The target is a T9SS type A sorting domain-containing protein from Porphyromonas, and the sequence here may be just one domain of it.

Target sequence: MSSIIATGEEPSEEERDEPKEFNEILGDTQIRLYPNSVESVLTISIGSLEDKGKYAIFNMHGSLVLQGSLNHGDTKVDMSRLPAGNYAMRLFIGKEQSTWKIIKK

The binder is an antibody Fv, numbered sequentially along each chain.

Starting design: VH: EVQLVESGGGLVQPGGSLRLSCAASGFTLSSYVMSWVRQAPGKGLEWVASIDESGSMTDYADSVKGRFTISADTSKNTAYLQMNSLRAEDTAVYYCARTNRRTNANVLWGQGTLVTVSS VL: DIQMTQSPSSLSASVGDRVTITCRASQDILLQLAWYQQKPGKAPKLLIYSADDLQSGVPSRFSGSGSGTDFTLTISSLQPEDFATYYCQQDFGFMTTFGQGTKVEIK

Predicted structure:
């Protein structure tokens, strides 16, 4: 039942602000991304991280605009200086990857 | 048992169009990323386009953007490459490949189909 | 675009030789590199993925190494069936790119 994010009308007091997020298991690691429509900061939440983790953000021309290391728990990515638009983020954990669409407002 | 078979190549004049097909057997196309990779005669490999499992995310090489369209028909278990406004530099053997979405490696390849763009 | 500089462009070797082929990326691509073998008239065949992982069914004389910008494919003892063209491919960037290839020929 730990995967249920919102099923009723009244969440727990720690869960009152439910962000728009995406979930995926990459390797054995649960990943949460929020928000996928970002004003300034994107949060990458990692349940457990046994392997090295990195993120890379590309603009829609394919150019790398940000990159960094993933942390166990939360990694906060400051996108405030990026122009508004659509971005692709790639996550690399160990030898696996996933790609995500991110909207910067 | 598990294979990809390309078809639809041929000779076409500059400015013309062709549609390539990539028929999959032994696995369900909608469970994998599919890619097109081409190779001009005597030259190296060039990625052309990819389509994700859902068919909603597509990517293209800059050299083909606006002219080529990748698609998939799950009912026929077939991926397609629609090639419009063809140019002499598009002459190549076109391969389709099944791409592992976690490693991005092209694990399974078809035999290729030749496209020749010539007056 | 991420440019892949592969070297040498060709080499001649004898059966039993140790062969090394290098691939350099124009920027850090982590471990996101694959190696392919291609024989004339055939489709490429995946040898190595994620820089150093051997694809199922590929002989153990093939190995990959490197990370970041510099990568190597090694054939520890060249066999007659290994005379082919070898390509690296980066898959870090949004648009993937291949090296120009290395042709391995019989001396």
């Amino acid at each position: 039942m730990s995967s249920i994010i919102a099923t009723g009308e009244e969440p727990s007091e720690e869960e009152r602000d439910e962000p728009k997020e995406f979930n995926e298991i990459l390797g054995d690691t649960q990943i949460r991304l929020y928000p996928n429509s970002v004003e300034s900061v994107l949060t990458i939440s990692i349940g457990s991280l046994e392997d090295k983790g990195k993120y890379a953000i590309f603009n829609m021309h394919g150019s790398l605009v940000l990159q960094g290391s993933l942390n166990h728990g939360d990694t906060k990515v400051d996108m405030s200086r990026l122009p508004a638009g659509n971005y692709a983020m790639r996550l690399f954990i160990g030898k696996e990857q996933s790609t995500w669409k991110i909207i910067k407002k | 048992e598990v294979q990809l078979v390309e078809s639809g190549g041929g000779l076409v004049q500059p400015g013309g169009s062709l549609r390539l097909s990539c028929a999959a057997s032994g696995f369900t196309l909608s469970s994998y990323v599919m890619s097109w990779v081409r190779q001009a005669p005597g030259k190296g490999l060039e990625w052309v386009a990819s389509i994700d499992e859902s068919g909603s995310m597509t990517d293209y090489a800059d050299s083909v953007k606006g002219r080529f369209t990748i698609s998939a028909d799950t009912s026929k278990n077939t991926a397609y490459l629609q090639m419009n406004s063809l140019r002499a530099e598009d002459t190549a053997v076109y391969y389709c490949a099944r791409t592992n979405r976690r490693t991005n490696a092209n694990v399974l390849w078809g035999q290729g189909t030749l496209v020749t763009v010539s007056s | 675009d991420i440019q892949m500089t592969q070297s040498p462009s060709s080499l001649s070797a004898s059966v039993g030789d140790r062969v090394t082929i290098t691939c350099r990326a124009s920027q850090d691509i982590l471990l996101q590199l694959a190696w392919y073998q291609q024989k004339p008239g055939k489709a490429p065949k995946l040898l190595i993925y994620s820089a150093d992982d051997l694809q199922s069914g590929v002989p153990s004389r093939f190995s990959g190494s490197g990370s970041g910008t510099d990568f190597t494919l090694t054939i520890s003892s060249l066999q007659p069936e290994d005379f082919a063209t070898y390509y690296c491919q980066q898959d870090f960037g949004f648009m993937t790119t291949f090296g120009q290839g290395t042709k391995v020929e019989i001396k």

The site is a set of strands and adjoining loops, where target A56, F58, A88 and F92 offer nonpolar surface among the polar E24, R90, K95 and Q97. At the start, CDR-H3 reaches target E24 and Q97, CDR-L2 meets K95, and CDR-L1 and CDR-L3 cover the nonpolar residues. All structures and binding outcomes here are computed predictions, not measurements.

## Heavy-chain R102D

Predicted binding with R102D holds. Heavy-chain R102 lies against target E24, L26 and E96, forms a salt bridge with E24, and hydrogen-bonds to the backbones of I25 and Q97. Aspartate keeps no steady contact, the pose shifts, and heavy-chain R101 loses its bond to Q97. The contacts do not explain why this costs so little.

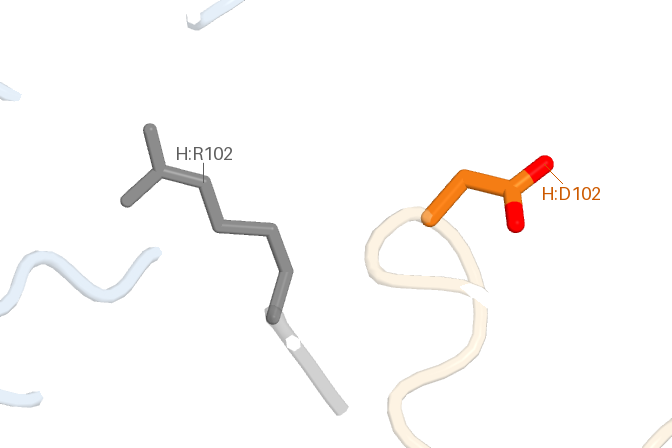
Heavy-chain R102D, with the old binder laid onto the new pose, shows the old side chain in gray and the new in orange, while no target residue (blue in these close-ups) is near enough to draw. In every panel, a dashed line is a polar contact in that particular model; the text goes by what most predictions agree on, which may be fewer bonds.

## Heavy-chain R102K

In the model, the R102K form performs on a par with the running best. In a shifted pose, lysine retains the target E96 contact and the backbone pairing with Q97, but leaves E24, I25 and L26. Since either charge is tolerated, the arginine's salt bridge seems dispensable.

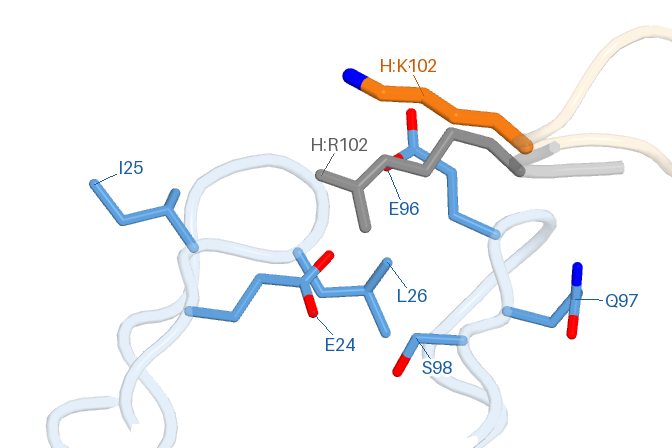
Heavy-chain R102K is shown with target E24, L26, E96 and Q97.

## Light-chain Q32Y/D53Y

If Q32Y/D53Y were made, binding would probably be severely compromised. In the running best, light-chain Q32 rests on target F92 and light-chain D53 forms a salt bridge with K95. The variant cannot be placed reliably on the target. Crowding by the rings or loss of the charge pair could be responsible, and the substitutions cannot be separated.

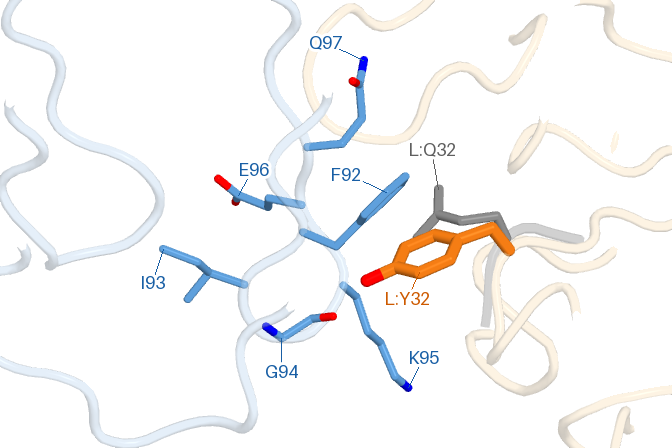
Light-chain Q32Y, with the variant laid onto the earlier pose, is shown near target F92, K95 and Q97.

## Light-chain F92L

The F92L variant shows far poorer predicted binding. Light-chain F92 sits on target A56, F58 and F92, with its backbone bonded to R90. With leucine, no trustworthy pose emerges. Hydrophobicity alone appears insufficient, perhaps because a small branched side chain cannot cover this patch as a flat ring does.

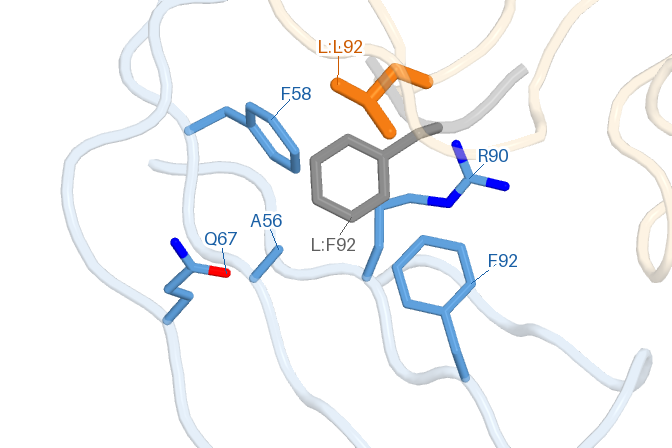
Light-chain F92L is shown with target A56, F58, R90 and F92.

## Light-chain D91E

With D91E in place, the binder is predicted to match the running best. Light-chain D91 bonds to target R90 through its backbone, and glutamate keeps that bond while adding one to Q97. Light-chain Q32 also gains a bond to Q97 as heavy-chain R101 loses its own, so the changes may offset each other.

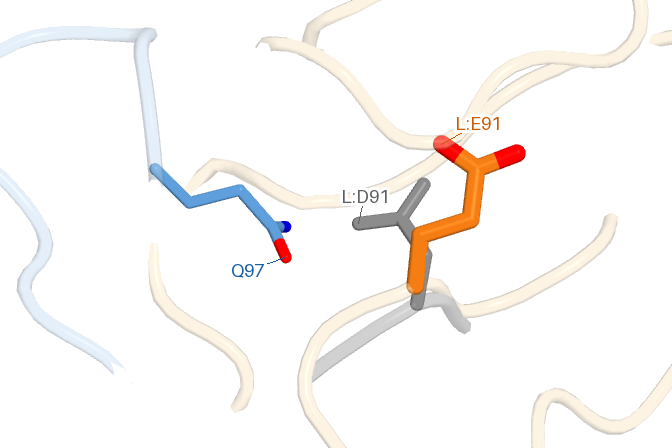
Light-chain D91E is shown beside target Q97.

## Light-chain L31E

Swapped into the running best, L31E does not alter computed binding. Light-chain L31 leans on target K95. Glutamate could in principle pair with that lysine, but makes no lasting contact, which suggests that the leucine contributes little.

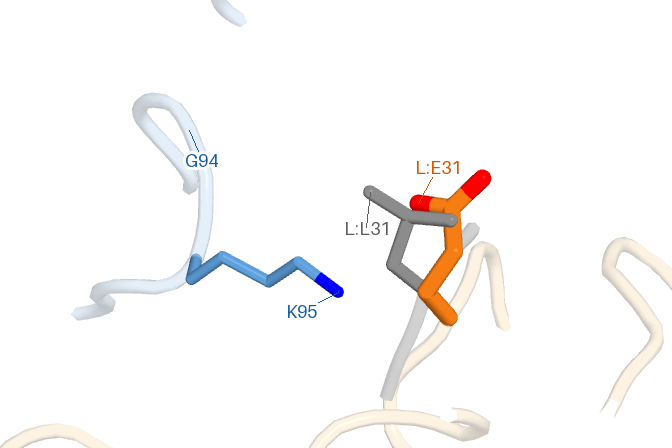
Light-chain L31E is shown with target G94 and K95.

## Light-chain S50R/D91Y

Predicted binding with S50R/D91Y worsens. At light-chain 50, arginine keeps the serine's packing and hydrogen bond with target K95 and adds a salt bridge to E96. Light-chain Y91 keeps the backbone bond to R90 and settles against Q97. However, the pose shifts and heavy-chain R102 loses I25, L26 and E96. The added bulk may disturb the overall fit, though neither substitution can be blamed individually.

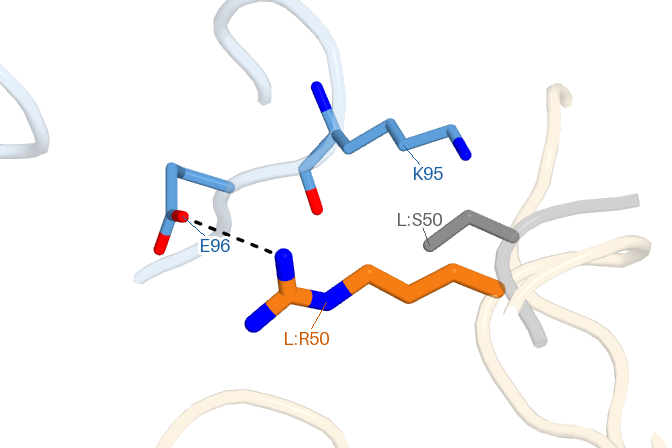
Light-chain S50R is shown with target K95 and E96.

## Heavy-chain M57I with light-chain G93A

The M57I/G93A form is modelled as performing level with the running best. Neither residue at heavy-chain 57 touches the target consistently. At light-chain 93, alanine trades the glycine's backbone bond to target R90 for packing on F58. The pose moves and heavy-chain R102 loses I25 and E96, so gains and losses plausibly cancel.

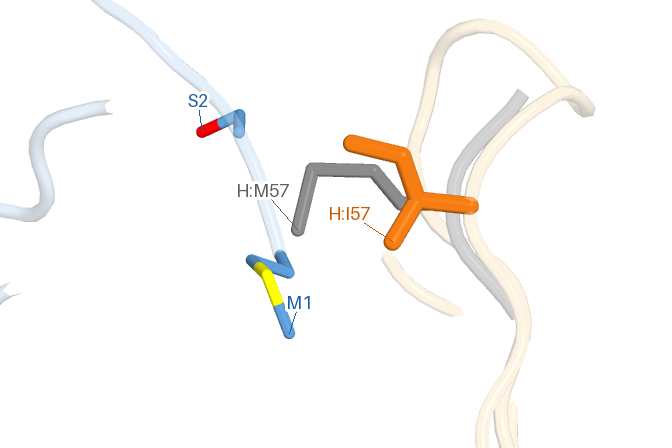
Heavy-chain M57I, with the old binder laid onto the new pose, is shown near target M1 and S2.

## Light-chain L30T

If L30T were made, binding would probably be untouched. Threonine contacts target K54 and F92 just as leucine does, so a smaller side chain seems adequate. As the pose shifts, light-chain D28 gains a salt bridge to K54, while heavy-chain R102 loses its E24 salt bridge and its hold on I25 and L26.

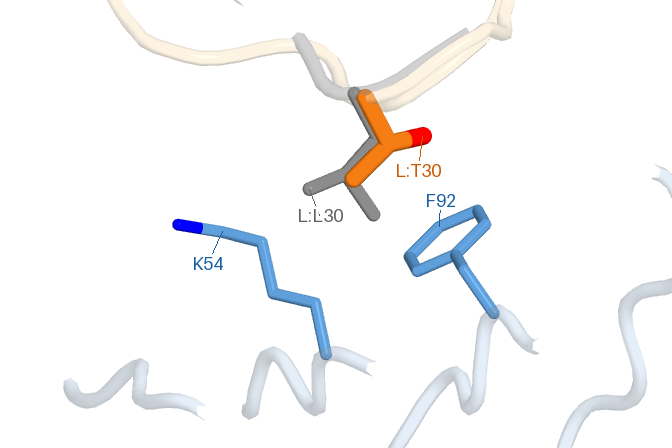
Light-chain L30T, with the old binder laid onto the new pose, is shown with target K54 and F92.

## Light-chain D91L

The D91L variant shows unchanged binding in the prediction. The backbone bond from light-chain 91 moves from target R90 to Q97, the pose shifts, and heavy-chain N104 loses its hydrogen bond to Q97. This position works through its main chain, which may be why it needs no acid.

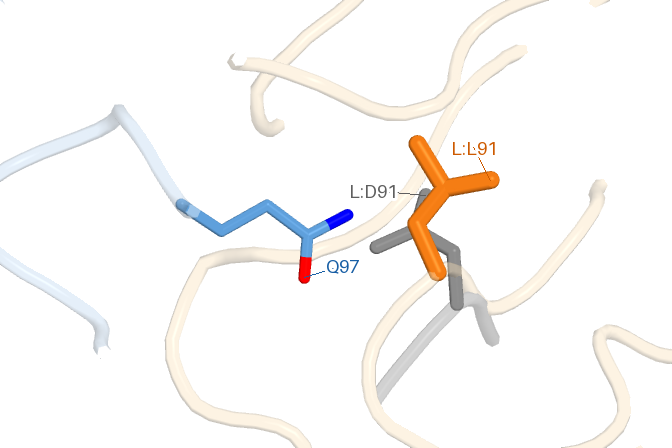
Light-chain D91L is shown beside target Q97.

## Heavy-chain N104S

With N104S in place, the binder is expected to match the running best. Serine preserves the asparagine's hydrogen bond to target Q97 without the packing, and heavy-chain R102 slips off E96. A small polar residue apparently suffices.

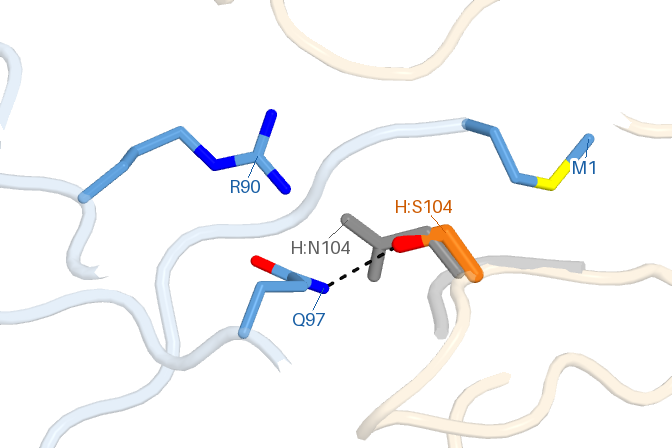
Heavy-chain N104S is shown with target M1, R90 and Q97.

## Light-chain F92Y

Introduced into the running best, F92Y leaves predicted binding unaltered. Tyrosine stays on target A56 and F92, gives up F58 and the backbone bond to R90, and hydrogen-bonds to Q67. Set beside the leucine result, this points to the aromatic ring as the important feature.

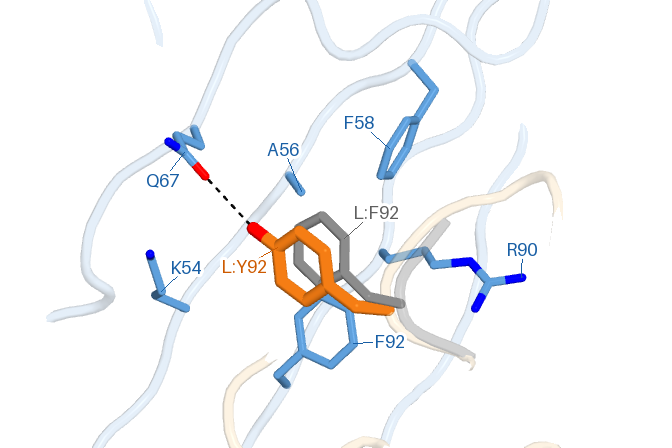
Light-chain F92Y is shown with target A56, F58, Q67 and F92.

## Light-chain F94M

Computed binding with F94M improves greatly. Light-chain F94 touches target G62 and A88. Methionine leaves G62, keeps A88, and extends to F58, R90 and T99. Its flexible, unbranched chain probably fits among these side chains in a way the rigid ring cannot. F94M is carried forward into the running best.

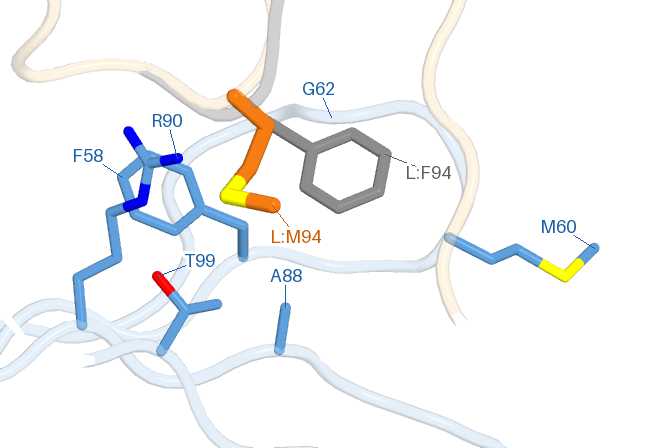
Light-chain F94M is shown with target F58, G62, A88, R90 and T99.

## Light-chain D91N/G93A

The D91N/G93A form is predicted to perform better than the running best. Light-chain N91 keeps the backbone bond to target R90 and adds one to Q97. Light-chain A93 brings a methyl group onto F58, this time retaining the glycine's bond to R90. Light-chain Q32 gains a bond to Q97 and light-chain M95 meets G62, while heavy-chain R101 releases Q97.

Extra packing with the R90 bonds intact may explain the gain. Neither substitution is tested alone, so the credit belongs to the pair, and both join F94M in the running best.

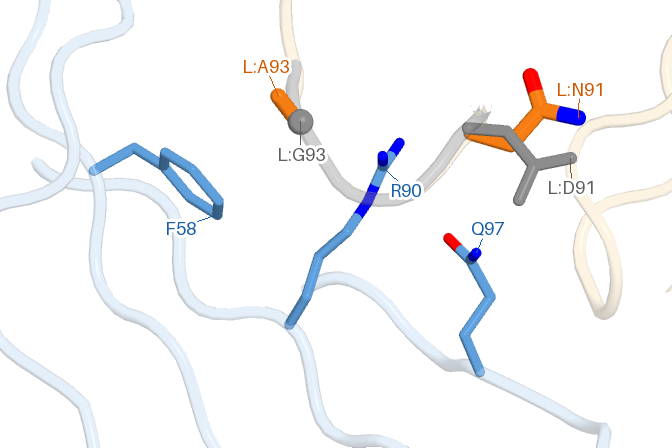
Light-chain D91N/G93A is shown with target F58, R90 and Q97.

## Heavy-chain M57I

If M57I were made on this background, binding would probably stay the same. Heavy-chain M57 now lies against target M1, W100 and K101. Isoleucine exchanges M1 for T99 and keeps the rest, so either nonpolar side chain seems to serve.

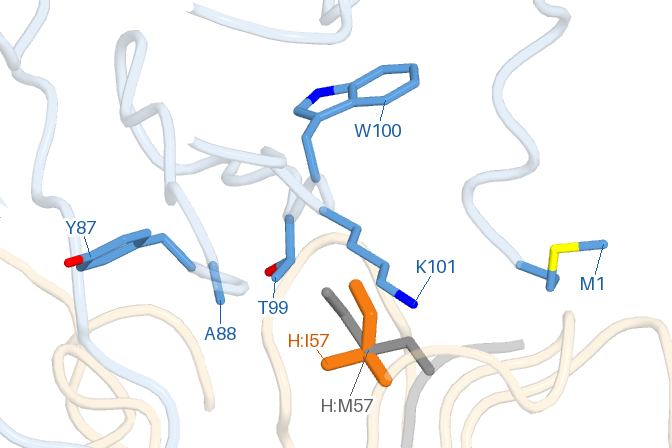
Heavy-chain M57I is shown with target M1, T99, W100 and K101.

## Light-chain F92M/A93Q

The F92M/A93Q variant shows much poorer predicted binding. Light-chain M92 keeps target F92 and touches K54, but leaves A56 and F58. Light-chain Q93 also loses the alanine's F58 contact, although both backbones still bond to R90. Heavy-chain N104 lets go of Q97, and light-chain N91 of R90.

New contacts from light-chain D28 to target K52 and K54, and from light-chain L30 to K52, do not compensate. The result fits a need for a ring at light-chain 92, but the glutamine may share the blame.

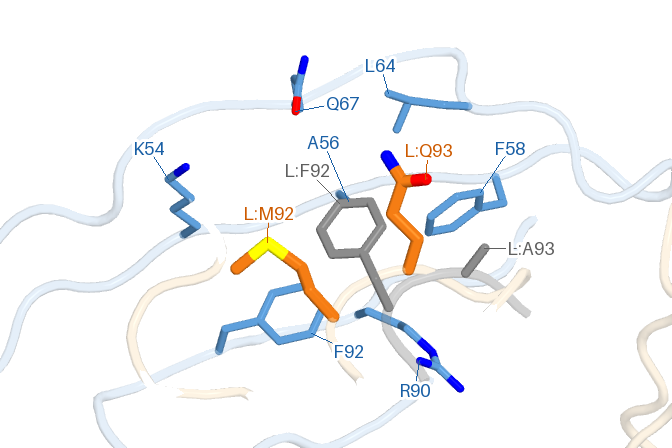
Light-chain F92M/A93Q is shown with target K54, A56, F58, R90 and F92.

## What the target wants

The best design overall carries light-chain D91N/G93A/F94M. It is predicted to bind far better than the start, with a confidently modelled interface.

Final design: VH: EVQLVESGGGLVQPGGSLRLSCAASGFTLSSYVMSWVRQAPGKGLEWVASIDESGSMTDYADSVKGRFTISADTSKNTAYLQMNSLRAEDTAVYYCARTNRRTNANVLWGQGTLVTVSS VL: DIQMTQSPSSLSASVGDRVTITCRASQDILLQLAWYQQKPGKAPKLLIYSADDLQSGVPSRFSGSGSGTDFTLTISSLQPEDFATYYCQQNFAMMTTFGQGTKVEIK

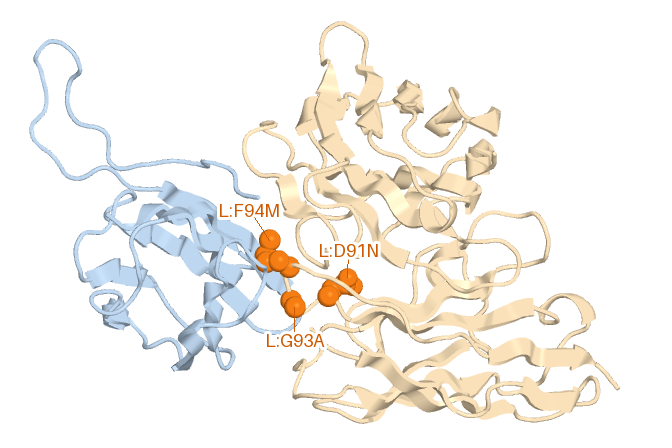
The whole final complex shows the target in pale blue, the binder in pale orange, and the side chains that differ from the start as orange spheres.

The predictions favor an interface carried by CDR-L3. Light-chain 92 needs an aromatic ring, phenylalanine or tyrosine, over target A56 and F92. Light-chain 94 does much better with methionine than phenylalanine, reaching F58, A88, R90 and T99. Beside them, asparagine at light-chain 91 and alanine at 93 help as a pair, adding F58 packing while the loop's backbone holds R90 and Q97.

Light-chain 30 and 31 and heavy-chain 57, 102 and 104 tolerate the substitutions tried, and even the well-connected heavy-chain R102 looks replaceable.

The predictions argue against aliphatic residues at light-chain 92 and against the bulky pairs Q32Y/D53Y and S50R/D91Y. The safer choice is to retain light-chain Q32 against target F92, and the small or acidic CDR-L2 residues around K95. New salt bridges alone are a poor guide, since they also appear in variants expected to bind worse.